Mutating a minibinder against a response regulatory domain-containing protein

The target, a response regulatory domain-containing protein from Gammaproteobacteria: MTAYREVPWRLVFVSAVERKKFNVLIADDNQSDVFIITRGLAQFDAQCNVFDVQDGESLLTALGIDPVSGRPIAPQPIIPRPDLILIDLFMPKLYGLQALKMIKRDRRYQRTPCLLMSHSLSEHDRRQAGVIGACGILHKTDNPSNFRAAIRDLETVLSGGAKPRQTEPGDSRILR

The starting binder, 63 residues long: MTPEEDYLEVVRFYGKMIAREIDKIENTDSDEDRAKYSRWLKSDIKMLAGLLAEDPEAFRKAA

Co-folded model of the target and the binder:
């Protein structure tokens, strides 16, 4: 009986992780933030397609939303439908919270996870994000290890392992 | 791409952004833009310093 040979020779059957491609839309005019976020997303088990816009008006237009009225201007977004939207709080042309309000009023994106991105996380910003319908805040940091850790937490959001806005108490870098 | 090539690409990117931000600060007439690029410059310098501190021996290990 060669049990030891059988153990060393067994293939570990690992279910293939679903190879779904996720579409991630980043609204941020800071190329450095887009760069490091994109590289962090590339380390996920799932594949991410990353799309970038640099102001609030371009964000809404890419989603097929009129930046002035908030009404649909196309039945389909101009980009592939995003699975996750990351919105910098302080963008040109339209404040990130106002863009988020318009996105969440559009029935196409009501269940799409949206996170605000900010360097500072005041309690006011947290409350406003929650009232408007963000599923969390991505804390931008000037420490590379911390920033990568915050980006890694987005993988849970993409996998749908937790409901928006209610999944974790507030000790995480991302409000859920 | 190797981890060493990836590390150098990231460090080179931040170096390029820092140089661009300095140029923007020098050449903009907008107080709003100067304040913005000054914030980005400070952030990118801290990120680059943090990256250098994380893996100062990356190239020795690859050699």

The target site offered nonpolar surface at Phe35, Ile36 and Pro144, polar groups at Asn30, Gln31 and Ser32, acidic loop residues Asp29 and Asp142, and basic helix residues Arg39 and Arg148. The binder faced it with two helices. All structures and outcomes here were computed predictions, and nothing was measured experimentally.

Step 1 made Lys36Gln and Leu51Lys in helix 2, where the lysine had paired with target Asp29 and the leucine had rested on target Pro144. The variant was a much poorer predicted binder. Gln36 only grazed Asp29, while Lys51 hydrogen-bonded to target Ser145 but lay near target Arg148. The lost salt bridge and the charge repulsion may both have mattered.

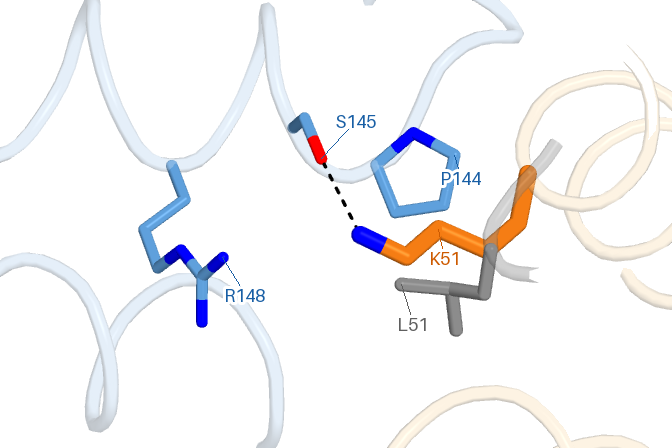
Leu51Lys, with the old side chain gray, the new one orange, and target Pro144, Ser145 and Arg148 blue. These views use one predicted model apiece and draw its polar contacts as dashes; some don't hold up in repeat predictions, and the text doesn't count them.

Step 2 tried Ser43Met and Met47Leu in helix 2. The serine had hydrogen-bonded to target Asp142, and the methionine had covered target Asp142, Asn143 and Pro144. The pair was predicted to be very harmful. The binder could not be placed reliably, perhaps because this loop suited a small hydroxyl and a flexible, unbranched chain.

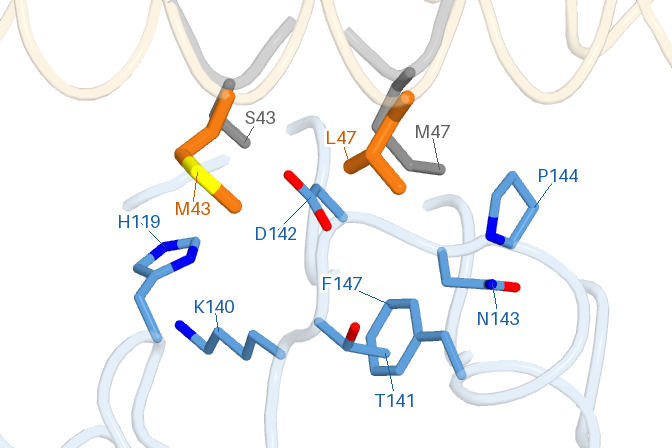
Ser43Met and Met47Leu near target Asp142, Asn143 and Pro144.

Step 3 combined Phe13His in helix 1 with Trp40Arg in helix 2. Phe13 had lain against target Ser32 and Phe35, and Trp40 against target Asp29 and Asn30. Predicted binding was much poorer. Arg40 formed a salt bridge with Asp29, but His13 kept only Phe35, and its smaller, more polar ring probably packed less well.

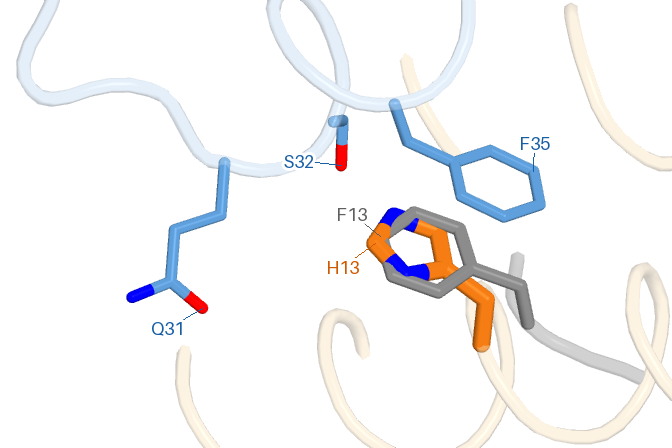
Phe13His beside target Gln31, Ser32 and Phe35.

In step 4, Asp6Glu and Arg20Leu replaced helix 1 residues that had bonded to target Arg39 and Gln31, respectively. This gave a much poorer predicted binder. Glu6 reached both target arginines, but Leu20 had no steady partner. The binder shifted and lost polar links from its Lys36, Ser43 and Glu54, which apparently outweighed the gains.

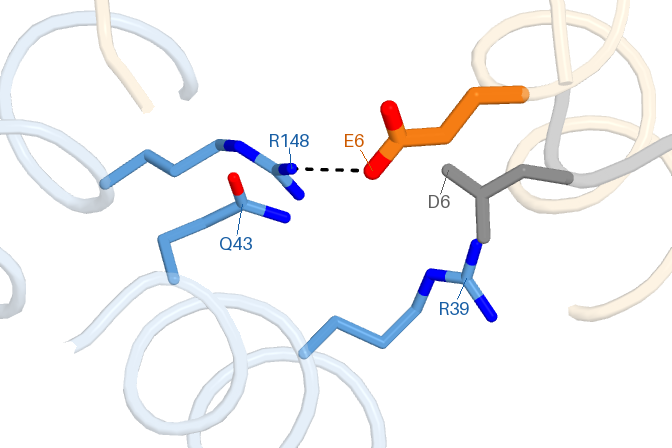
Asp6Glu with target Arg39, Gln43 and Arg148.

Step 5 repeated Trp40Arg, beside target Asp29 and Asn30, with Asp55Phe at a helix 2 position lacking steady contact. The variant was a better predicted binder and became the working design. Arg40 paired with Asp29 and still touched Asn30, while Phe55 found no partner. Charge complementarity was the likelier explanation, although neither mutation was tested alone.

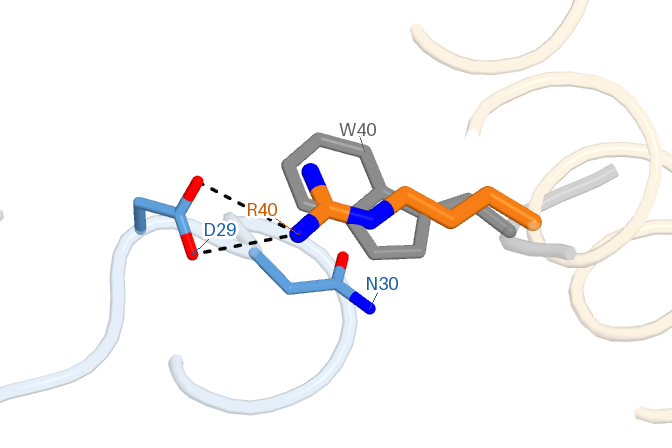
Trp40Arg with target Asp29 and Asn30.

Step 6 introduced Tyr14Phe in helix 1 and Glu54Arg in helix 2. The tyrosine had touched target Phe35, and the glutamate had paired with target Arg148. Together the mutations were predicted to be very harmful. Phe14 lay against target Ser32 and Ile36, while Arg54 held no contact, plausibly repelled by Arg148.

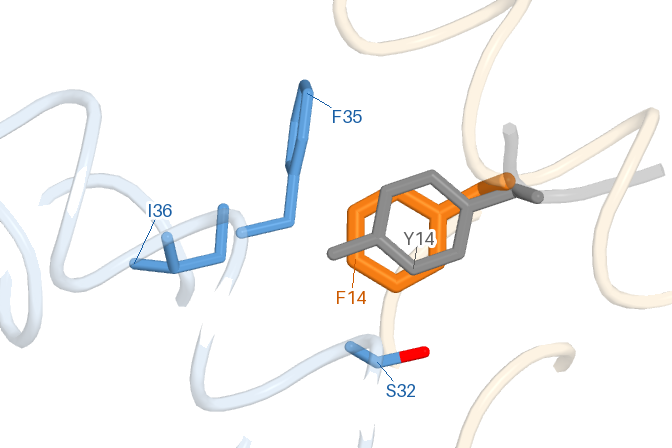
Tyr14Phe among target Ser32, Phe35 and Ile36.

Phe13Tyr and Leu51Asp followed in step 7. In the working design, Phe13 touched target Gln31, Ser32 and Phe35, and Leu51 touched target Ile36 and Pro144. A much poorer predicted binder resulted. Tyr13 hydrogen-bonded to the Gln31 backbone but left Ser32, and Asp51 paired with target Arg148. The new polar bonds seemed not to repay the lost packing.

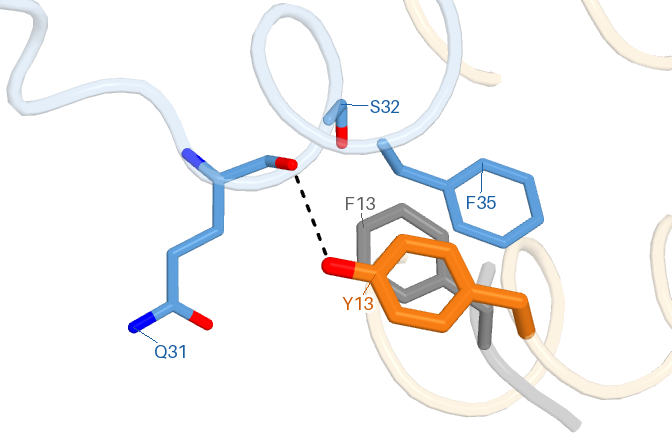
Phe13Tyr beside target Gln31, Ser32 and Phe35.

Step 8 swapped basic residues in helix 2 with Arg40Lys and Lys46Arg. Arg40 had held target Asp29 and Asn30, and Lys46 had leaned on target Asp142. The swap was predicted to be very harmful. Arg46 gained a salt bridge to Asp142, but Lys40 scarcely reached its partners and binder Lys36 lost Asp29. Positive charge alone appeared insufficient at position 40.

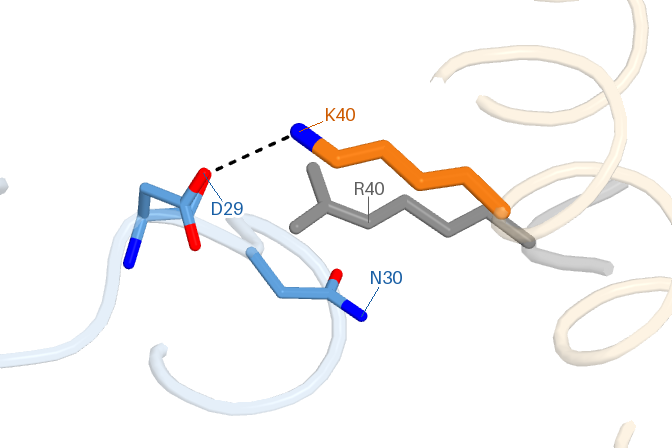
Arg40Lys with target Asp29 and Asn30.

Step 9 joined Glu9Asn, at a helix 1 residue that had grazed target Phe35, to Arg40Leu, at the partner of target Asp29 and Asn30. Predicted binding was far poorer. No dependable arrangement emerged, possibly because leucine could not pair with the aspartate.

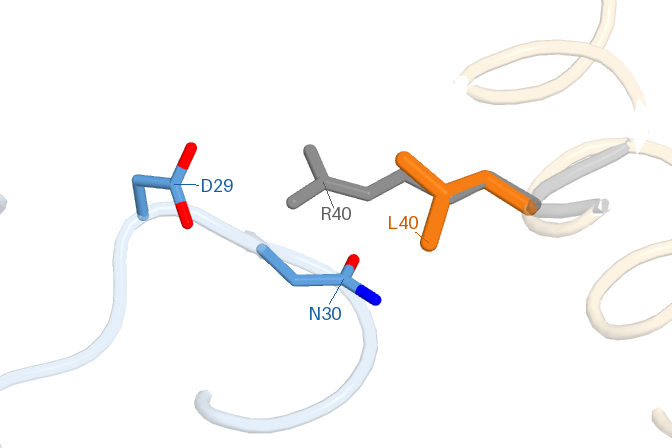
Arg40Leu laid onto the working design's pose, near target Asp29 and Asn30.

Step 10 made Arg40Trp and Gly50Ala in helix 2, where the arginine had paired with target Asp29 and the glycine had just brushed target Pro144. The variant was a much poorer predicted binder. Ala50 settled on Pro144, and Trp40 touched target Asp29 and Asn30 without a salt bridge. That fitted a preference for arginine, though the alanine may have contributed.

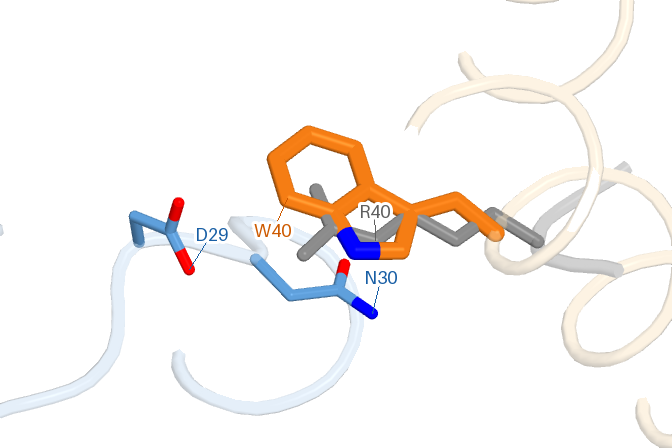
Arg40Trp with target Asp29 and Asn30.

In step 11, Phe13Met replaced the ring on target Gln31, Ser32 and Phe35, and Lys46Met replaced the lysine on target Asp142. This was predicted to be harmful, though less so than the earlier losses. Met46 still touched Asp142, whereas Met13 kept only Phe35, suggesting that it was an incomplete substitute for the ring.

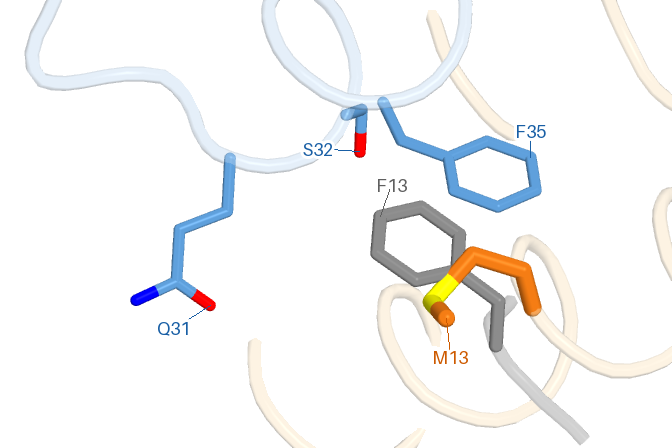
Phe13Met beside target Gln31, Ser32 and Phe35.

Step 12 used Arg40Phe and Glu54Trp to put aromatics where charged residues had paired with target Asp29 and Arg148. It produced a far poorer predicted binder. The binder's placement became uncertain, probably because neither ring could replace a salt bridge.

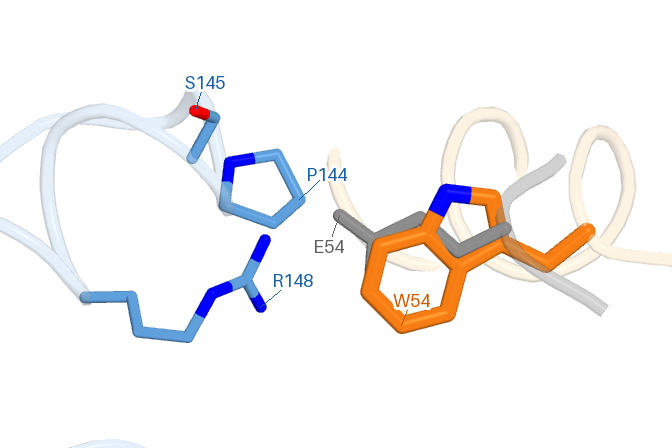
Glu54Trp laid onto the working design's pose, near target Pro144, Ser145 and Arg148.

Step 13 tried Lys46Arg, at the contact with target Asp142, and Leu51Pro, at the contact with target Ile36 and Pro144. The pair was predicted to be very harmful. Arg46 again formed a salt bridge with Asp142, but Pro51 made no steady contact and may also have distorted helix 2.

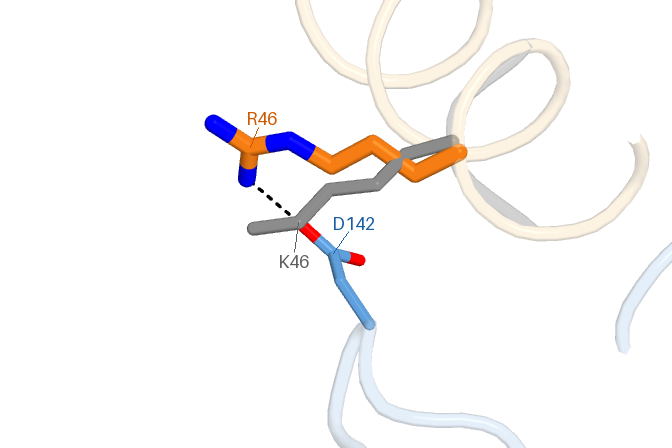
Lys46Arg with target Asp142.

Step 14 made Phe13Met and Glu21Phe in helix 1. The ring had spanned target Gln31, Ser32 and Phe35, while the glutamate had hardly reached Ser32. Predicted binding was much poorer, with no reliable placement. Since Met13 had allowed a defined complex in step 11, the bulky Phe21 may have added to the damage.

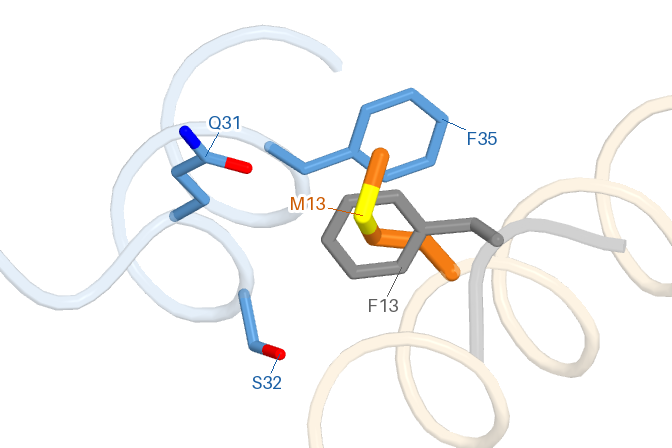
Phe13Met near target Gln31, Ser32 and Phe35.

Step 15 combined Phe13Tyr, on that same patch, with Asp44Trp, at a helix 2 residue that had hydrogen-bonded to target Ser32. The result was a far poorer predicted binder. The complex was ill defined, perhaps because tryptophan crowded a small polar contact.

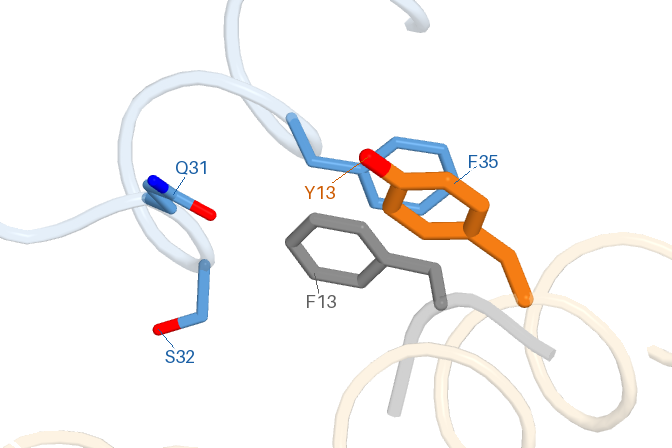
Phe13Tyr near target Gln31, Ser32 and Phe35.

In step 16, Phe13His and Met17Lys changed two residues a turn apart in helix 1, both of which had touched target Gln31. The mutations were predicted to be very harmful. No trustworthy placement was found, which suggested that this face needed to stay nonpolar.

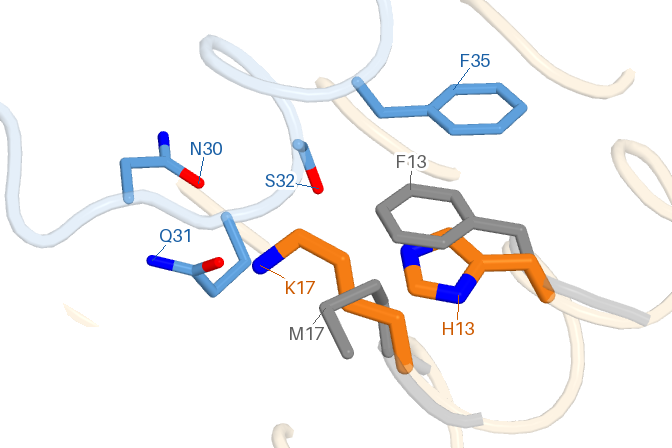
Phe13His and Met17Lys laid onto the working design's pose, near target Asn30, Gln31, Ser32 and Phe35.

Step 17 made Thr28Ser in the binder's loop and Pro56Lys in helix 2, where neither residue had steadily touched the target. The variant was a better predicted binder and became the working design. The new residues also lacked steady contacts, but binder Glu9 and Val10 now lay on target Phe35, and binder Glu54 on target Pro144. Removing proline may have steadied the helix, though direct contacts did not explain the gain.

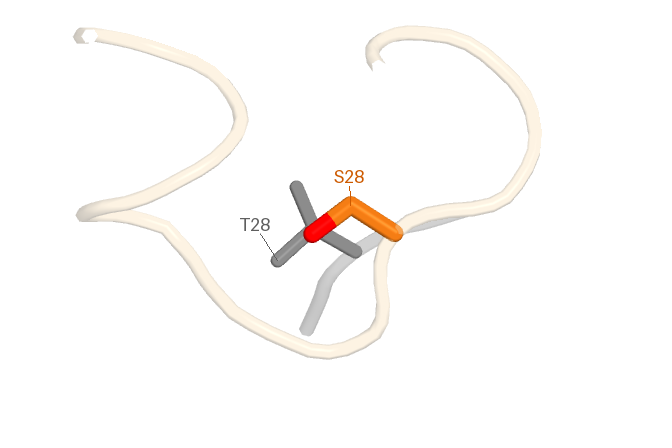
Thr28Ser, with no target residue close enough to draw.

The best design carried Thr28Ser, Trp40Arg, Asp55Phe and Pro56Lys. It was a far better predicted binder than the start, with a confidently modelled interface.

Its sequence: MTPEEDYLEVVRFYGKMIAREIDKIENSDSDEDRAKYSRRLKSDIKMLAGLLAEFKEAFRKAA

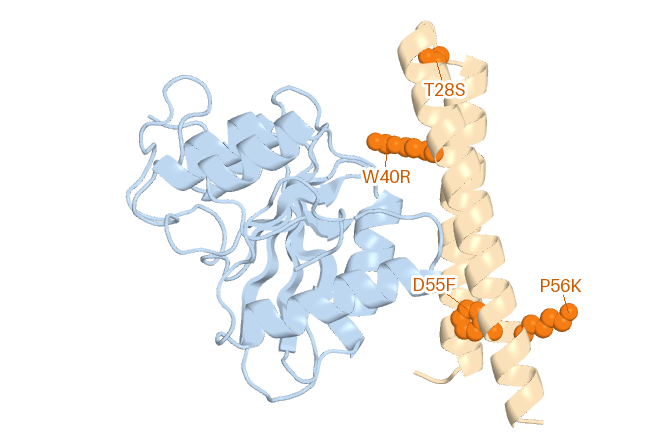
The final complex, with the target pale blue, the binder pale orange and the mutated side chains as orange spheres.

Because mutations came in pairs, the preferences at single positions remained inferences. On binder helix 1, the predictions favored a largely nonpolar face of Val10, Phe13, Tyr14 and Met17 over target Gln31, Ser32, Phe35 and Ile36, flanked by Asp6 bonding to target Arg39 and Arg20 to target Gln31. On helix 2, they favored Lys36 and Arg40 at target Asp29, small polar Ser43 and Asp44 at target Asp142 and Ser32, hydrophobic Met47 and Leu51 around target Pro144, and acidic Glu54 at target Arg148. They disfavored replacing binder Phe13 or Arg40, putting charge or proline at position 51, bringing positive charge near target Arg148, and exchanging small polar contacts for bulky side chains.